The target is an anti-sigma factor antagonist from Eubacteriales, and the binder is a nanobody. The site is a mostly helical surface where a hydrophobic patch lies beside an arginine.

Target sequence: MLDINMKENGKELTVELKGELNVGTSPELEQALKGKLEEVDKLIFDLSGLEYISSAGLRVLLFSHQTVSKNGTMIIRNLTDEVKDIFEVTGFSDAMNIE

Starting nanobody: QVQLVESGGGSVQAGGSLRLSCAASGSVSSVEIYGWFRQAPGKEREGVAALDRDGDPLYYANSVKGRFTVSLDNAKNTVYLQMNSLKPEDTALYYCAAQTIFKFFPELPKNYDYWGQGTQVTVSA

Folding the sequences together gives this model.
């Protein structure tokens, strides 16, 4: 179960995630992002509602980072404690801008 | 514990093709990423390609993009590296590697805990 809320403001895209980002829900996020990442200067993931992330979810974040970093910046906001621990162990904390 | 055994290396002329295989055994269900690495004499080990447990590519070195393809056969627990349009600079000892924790930088050797012994690829002009 994953709720995706997207807000576009010029070349800034904010993506709020609520629920779980796993092998079953990752395709929903991939589809929502399709065609949008190439146009933005700033991509923000608000993960305040994200209770769980698996390697499938991390792969979507990795690809989003790779795509946006060609011409812009990706920011992660509001990590829950459990997801924060996953980011530290996987090296995402060192690679990403986390606020 | 994961064991990795590479095969398929050999000698070819420039422009030729080789397919490397990496048979994985042991706790293979714990693997998150498989990687291919290479090391030429006098050089550091470098990442070549990587894919996740679902067989989706995560990384290709710029020097091999469009020429090499990494793939996974989960039924056989075997990782492949198809190498086309080979060049003399591709000459190296090629290693298969595995990590059980998904790491952001799949091209870095330090992120892999399990390694094969390597298979030699030699490309003559």
């Amino acid at each position: 179960m994953l709720d995706i809320n997207m807000k576009e403001n010029g070349k800034e895209l904010t993506v709020e995630l609520k629920g779980e980002l796993n092998v079953g829900t990752s395709p929903e996020l991939e589809q929502a992002l399709k065609g949008k990442l190439e146009e933005v200067d700033k991509l923000i993931f608000d993960l305040s509602g994200l209770e769980y992330i698996s390697s499938a979810g991390l792969r979507v974040l990795l690809f989003s980072h790779q795509t946006v970093s060609k011409n812009g910046t990706m920011i992660i906001r509001n990590l829950t404690d459990e997801v924060k621990d996953i980011f530290e162990v996987t090296g995402f904390s060192d690679a990403m801008n986390i606020e | 514990q994961v064991q990795l055994v590479e095969s398929g290396g050999g000698s070819v002329q420039a422009g030729g093709s080789l397919r490397l295989s990496c048979a994985a055994s042991g706790s293979v269900s714990s693997v998150e990423i498989y990687g291919w690495f290479r090391q030429a004499p006098g050089k550091e080990r470098e990442g070549v390609a990587a894919l996740d447990r679902d067989g989706d590519p995560l990384y290709y070195a710029n020097s091999v993009k469009g020429r090499f393809t990494v793939s996974l056969d989960n039924a056989k627990n075997t990782v492949y590296l198809q190498m086309n349009s080979l060049k003399p600079e591709d000459t190296a000892l090629y290693y298969c590697a595995a990590q059980t924790i998904f790491k952001f930088f799949p091209e870095l050797p330090k992120n892999y805990d399990y390694w094969g012994q390597g298979t030699q690829v030699t490309v003559s002009a």

All structures and effects on binding here are computed, not measured. Numbering runs sequentially along each chain, without an antibody scheme.

At the start, the binder's CDR3 covers the patch with F102 and F104, flanked by I101, K103 and F105. In CDR2, D52 forms a salt bridge with target R59, and in CDR1, E32 hydrogen-bonds to target S55. Each trial edits the reference, meaning the best design so far, initially this nanobody.

## Trial 1: F102Y

The binder bearing F102Y is predicted to fall far short of the reference. F102 normally lies against target S55, L58, R59 and F92, whereas the variant cannot be placed reliably. The added hydroxyl may be costly to bury on this largely nonpolar surface.

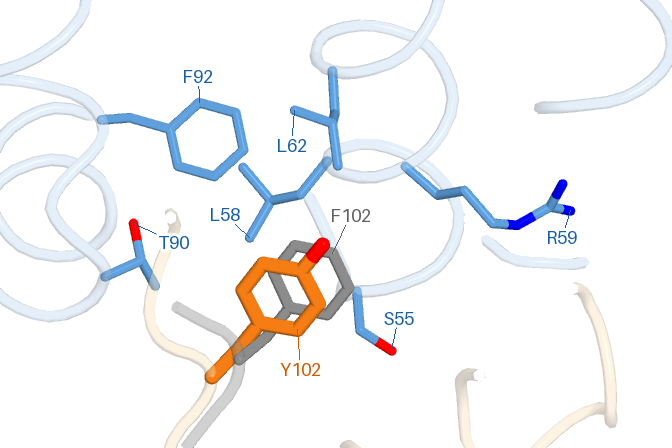
F102Y laid onto the reference pose, with the old side chain gray, the new one orange, and target residues including S55, L58, R59 and F92 blue. These views use one predicted model apiece and draw its polar contacts as dashes; the text goes by what most predictions agree on, which may be fewer bonds.

## Trial 2: P57L+K103Y

The binder with P57L+K103Y underperforms the reference in the prediction. P57 in CDR2 has no stable contact, while K103 rests on target T90. The variant's placement is uncertain, and either losing proline's rigidity or putting a ring beside T90 could be responsible.

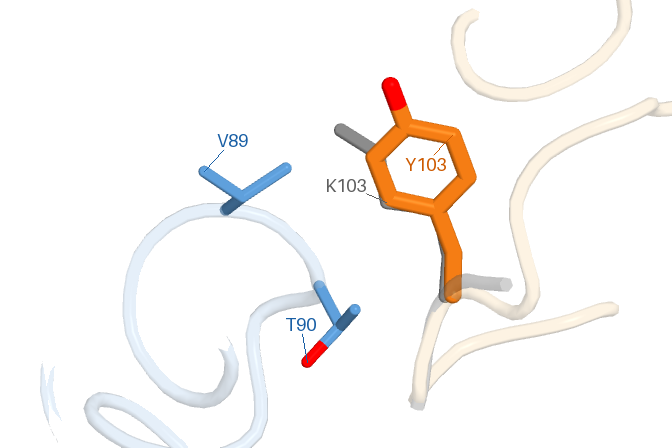
K103Y beside target V89 and T90.

## Trial 3: I101V+F104T

Our calculations indicate that I101V+F104T strongly disfavors complex formation. In the reference, I101 touches target V89, and F104 sits among target L62, H65, F92, A95 and M96, its backbone hydrogen-bonded to that of target T90. The variant has no convincing binding mode. Both edits remove nonpolar surface, a plausible cause, though their shares cannot be separated.

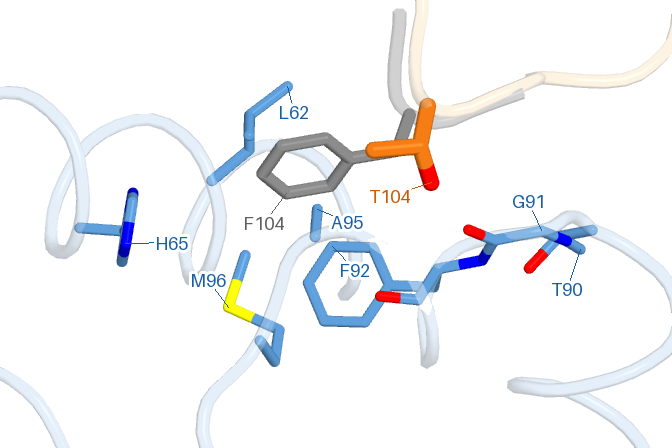
F104T with target L62, H65, T90, F92, A95 and M96.

## Trial 4: D52E

The D52E variant is predicted to engage the target far less strongly than the reference does. D52 lies against target R59 and pairs with its charge, but with glutamate no dependable pose emerges. Since the charge is unchanged, the extra methylene probably misplaces the carboxylate.

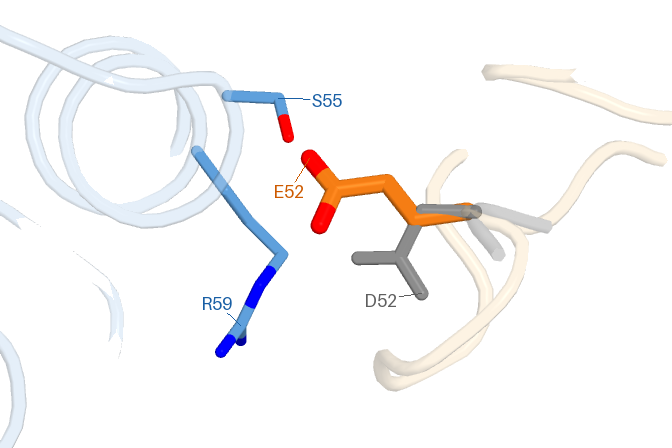
D52E laid onto the reference pose, with target S55 and R59.

## Trial 5: R53T

Relative to the reference, R53T seems to disfavor the modelled complex heavily. Binder R53 has no persistent target partner and the variant's position is unresolved, so contacts do not explain the loss. The arginine might help organize CDR2.

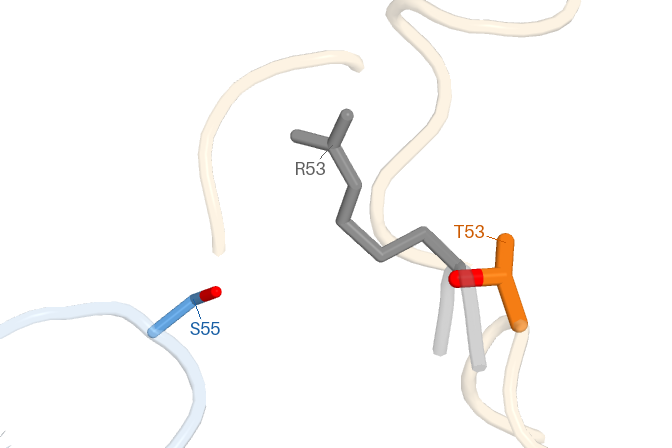
R53T with target S55.

## Trial 6: R53M+F102L

Next to the reference, the R53M+F102L variant is expected to bind far worse. It has no reliable pose. Leucine stays hydrophobic but lacks the flat ring that meets target L58 and F92. Replacing binder R53 was already costly alone, however, so we cannot pin this on F102L.

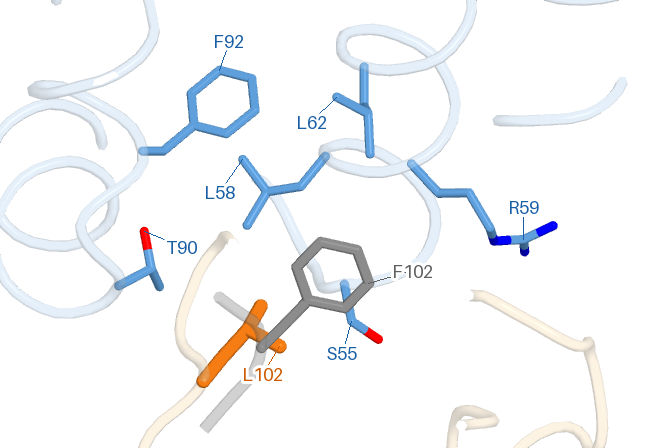
F102L among target S55, L58, R59 and F92.

## Trial 7: F104Y

The binder bearing F104Y is predicted to underperform the reference. Tyrosine brings a hydroxyl to the ring that normally meets target L62, F92, A95 and M96. Those neighbors may accommodate it poorly, although the new contacts are too uncertain to read.

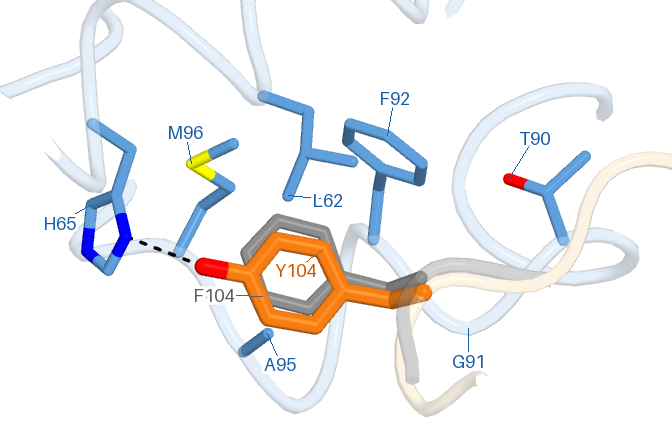
F104Y with target L62, H65, F92, A95 and M96.

## Trial 8: F102Y+F104W

The binder with F102Y+F104W falls far below the reference in predicted binding. Both rings on the hydrophobic patch grow and gain a polar group, and no clear docking results. F102Y alone was already very damaging, so this says little about tryptophan at 104.

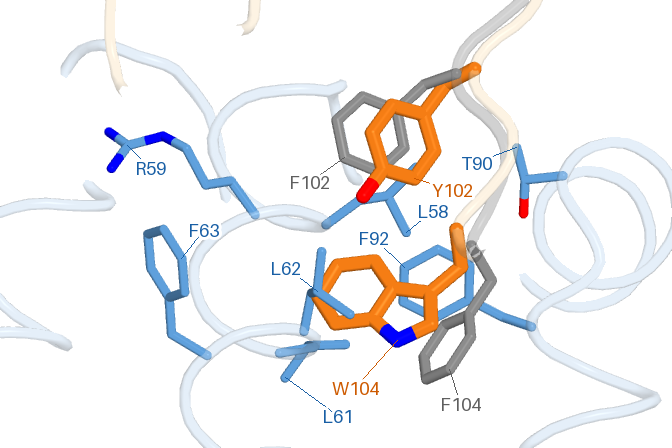
F102Y+F104W laid onto the reference pose, with target L58, R59, L62, F63 and F92.

## Trial 9: T100P+P106L

Our calculations indicate that T100P+P106L favors complex formation. Neither original CDR3 residue holds a steady contact. P100 makes none either, and L106 only grazes target L62. So little new contact suggests an effect on loop shape, from either edit or both. This variant becomes the reference.

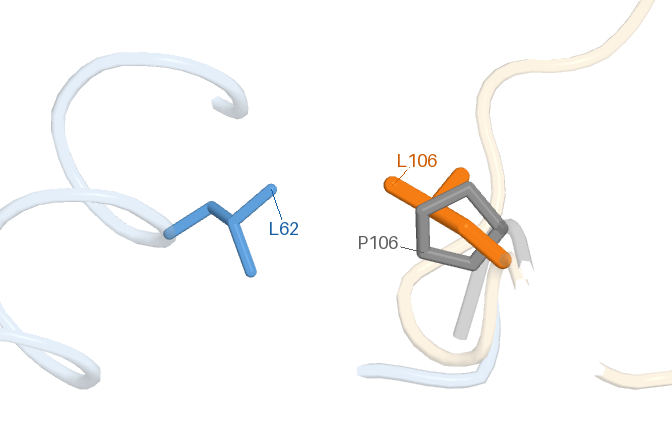
P106L beside target L62.

## Trial 10: D56Y

The D56Y variant is predicted to engage the target more strongly than the reference does. In CDR2, D56 has no lasting contact, whereas Y56 lies against target R59, and binder L58 regains its contact with that arginine. Aromatic rings pair well with arginine's flat, charged end, which may explain the gain. D56Y is carried forward.

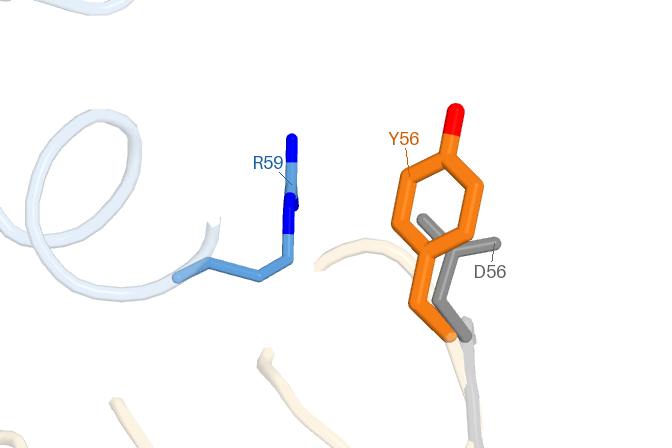
D56Y beside target R59.

## Trial 11: F102W+F104Y

Relative to the reference, F102W+F104Y seems to weaken the modelled complex greatly. W102 keeps the same target neighbors, S55, L58, R59, L62 and F92. Y104 retains the backbone bond to target T90 and hydrogen-bonds to H65, but loses M96. Binder L58 also loses a backbone hydrogen bond to target Q66. The larger rings may fit less well despite the new polar contact.

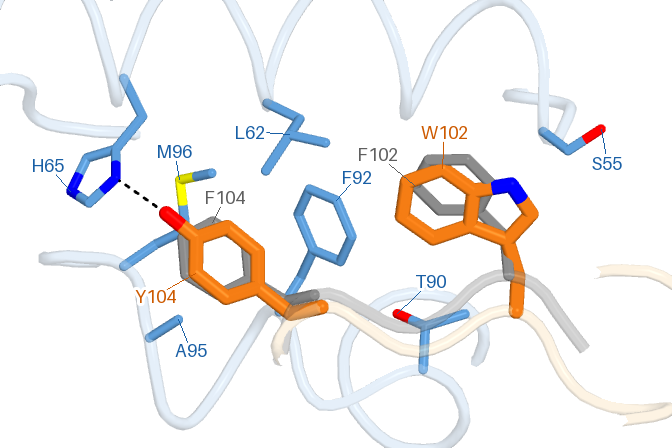
F102W+F104Y with target S55, L62, H65, F92 and M96.

## Trial 12: F102G

Next to the reference, the F102G variant is expected to bind much worse. Glycine removes the whole side chain that spans target S55, L58, R59, L62 and F92, and no trustworthy pose remains. An uncovered patch and a floppier CDR3 are both likely costs.

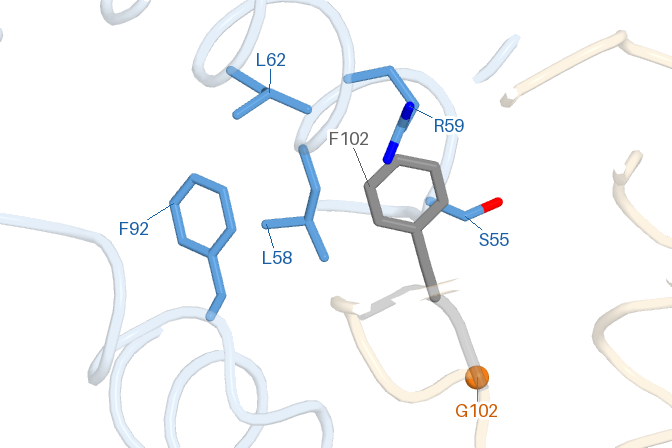
F102G with target S55, L58, R59, L62 and F92.

## Trial 13: Q99N

The binder bearing Q99N is predicted to outperform the reference. Neither amide at this CDR3 position touches the target consistently, so the contacts offer no explanation. The shorter side chain may suit the loop's own structure. Q99N joins the reference.

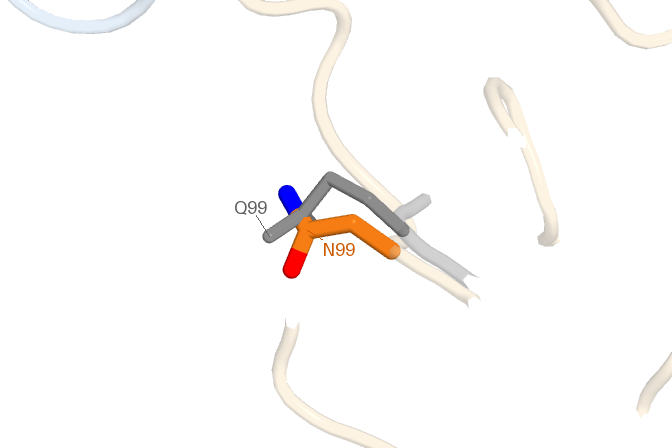
Q99N, with no target residue near enough to draw.

## Trial 14: F105W+K110E

The binder with F105W+K110E roughly matches the reference in predicted binding. W105 rests on target A95 as F105 does, and binder position 110 has no stable contact with either charge. Both CDR3 positions look tolerant, unless opposing effects cancel. Neither edit is kept.

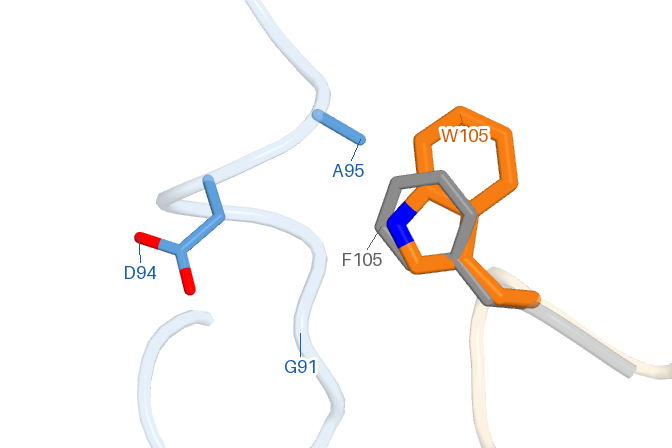
F105W near target G91, D94 and A95.

## Trial 15: D52T+L106M

Our calculations indicate that D52T+L106M strongly disfavors complex formation. D52's salt bridge to target R59 gives way to a glancing contact, and binder L58 comes off target F63. M106 skims target L62 just as leucine does. The lost charge pair is the likelier cause, though this trial does not isolate it.

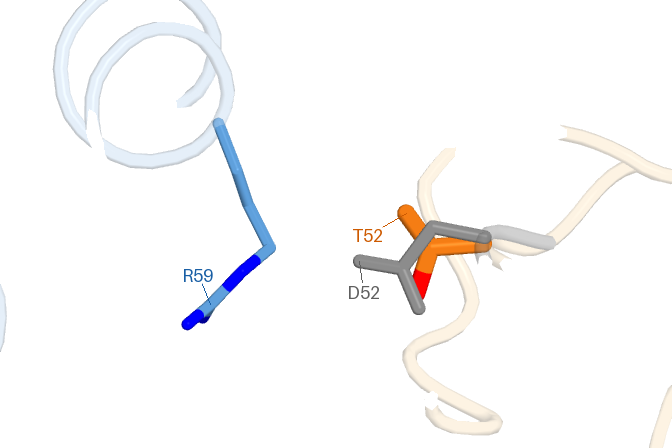
D52T beside target R59.

## Trial 16: P57W+F105I

The P57W+F105I variant is predicted to engage the target far less strongly than the reference does. P57 only brushes target F63, whereas W57 lies across target S55, L58, R59 and L62 and hydrogen-bonds to the S55 backbone. I105 loses the contact F105 makes with target A95.

The binder shifts, so that its D52 hydrogen-bonds to target S55, Y56 meets target A56 and F102 meets target T90. It gives up E32's hydrogen bond to target S55 and the salt bridges from D52 and D54 to target R59. The new packing apparently cannot repay those losses, and the reference stands.

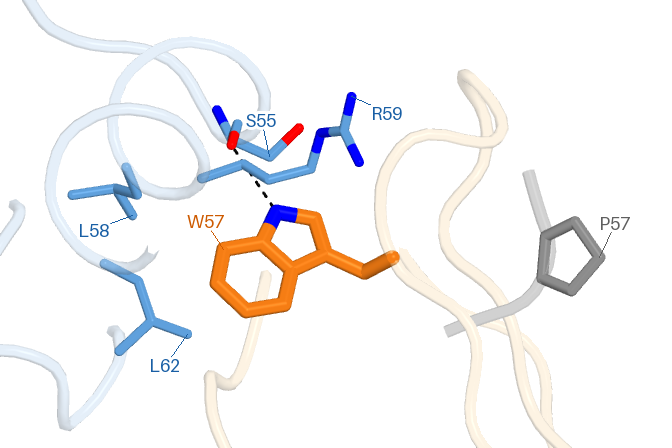
P57W with target S55, L58, R59 and L62, the old binder laid onto the new pose.

## What the target wants

The best design carries D56Y+Q99N+T100P+P106L. It is predicted to bind far better than the starting nanobody, with a confidently modelled interface.

Final sequence: QVQLVESGGGSVQAGGSLRLSCAASGSVSSVEIYGWFRQAPGKEREGVAALDRDGYPLYYANSVKGRFTVSLDNAKNTVYLQMNSLKPEDTALYYCAANPIFKFFLELPKNYDYWGQGTQVTVSA

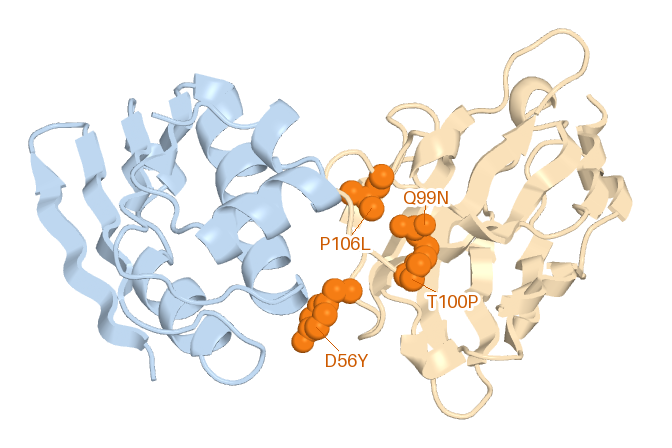
The final complex, with the target pale blue, the binder pale orange and side chains that differ from the start as orange spheres.

The predictions favor phenylalanine at binder positions 102 and 104, covering the patch around target L62 and F92. Every variant that alters either does worse, and even a single added hydroxyl is costly. Beside them, binder I101 and K103 hold target V89 and T90, the F104 backbone bonds to T90, and an aromatic residue at 105 covers target A95.

Around target R59, they favor short acidic side chains together with packing. Binder D52 and D54 supply salt bridges, while Y56 and L58 lie against the arginine, and nearby E32 hydrogen-bonds to target S55.

Binder residues with little or no contact matter too: the predictions favor keeping R53 and adopting N99 and the P100 and L106 pair. They argue against resizing the central phenylalanines, lengthening or neutralizing D52, and adding bulk that shifts the binder away from its salt bridges.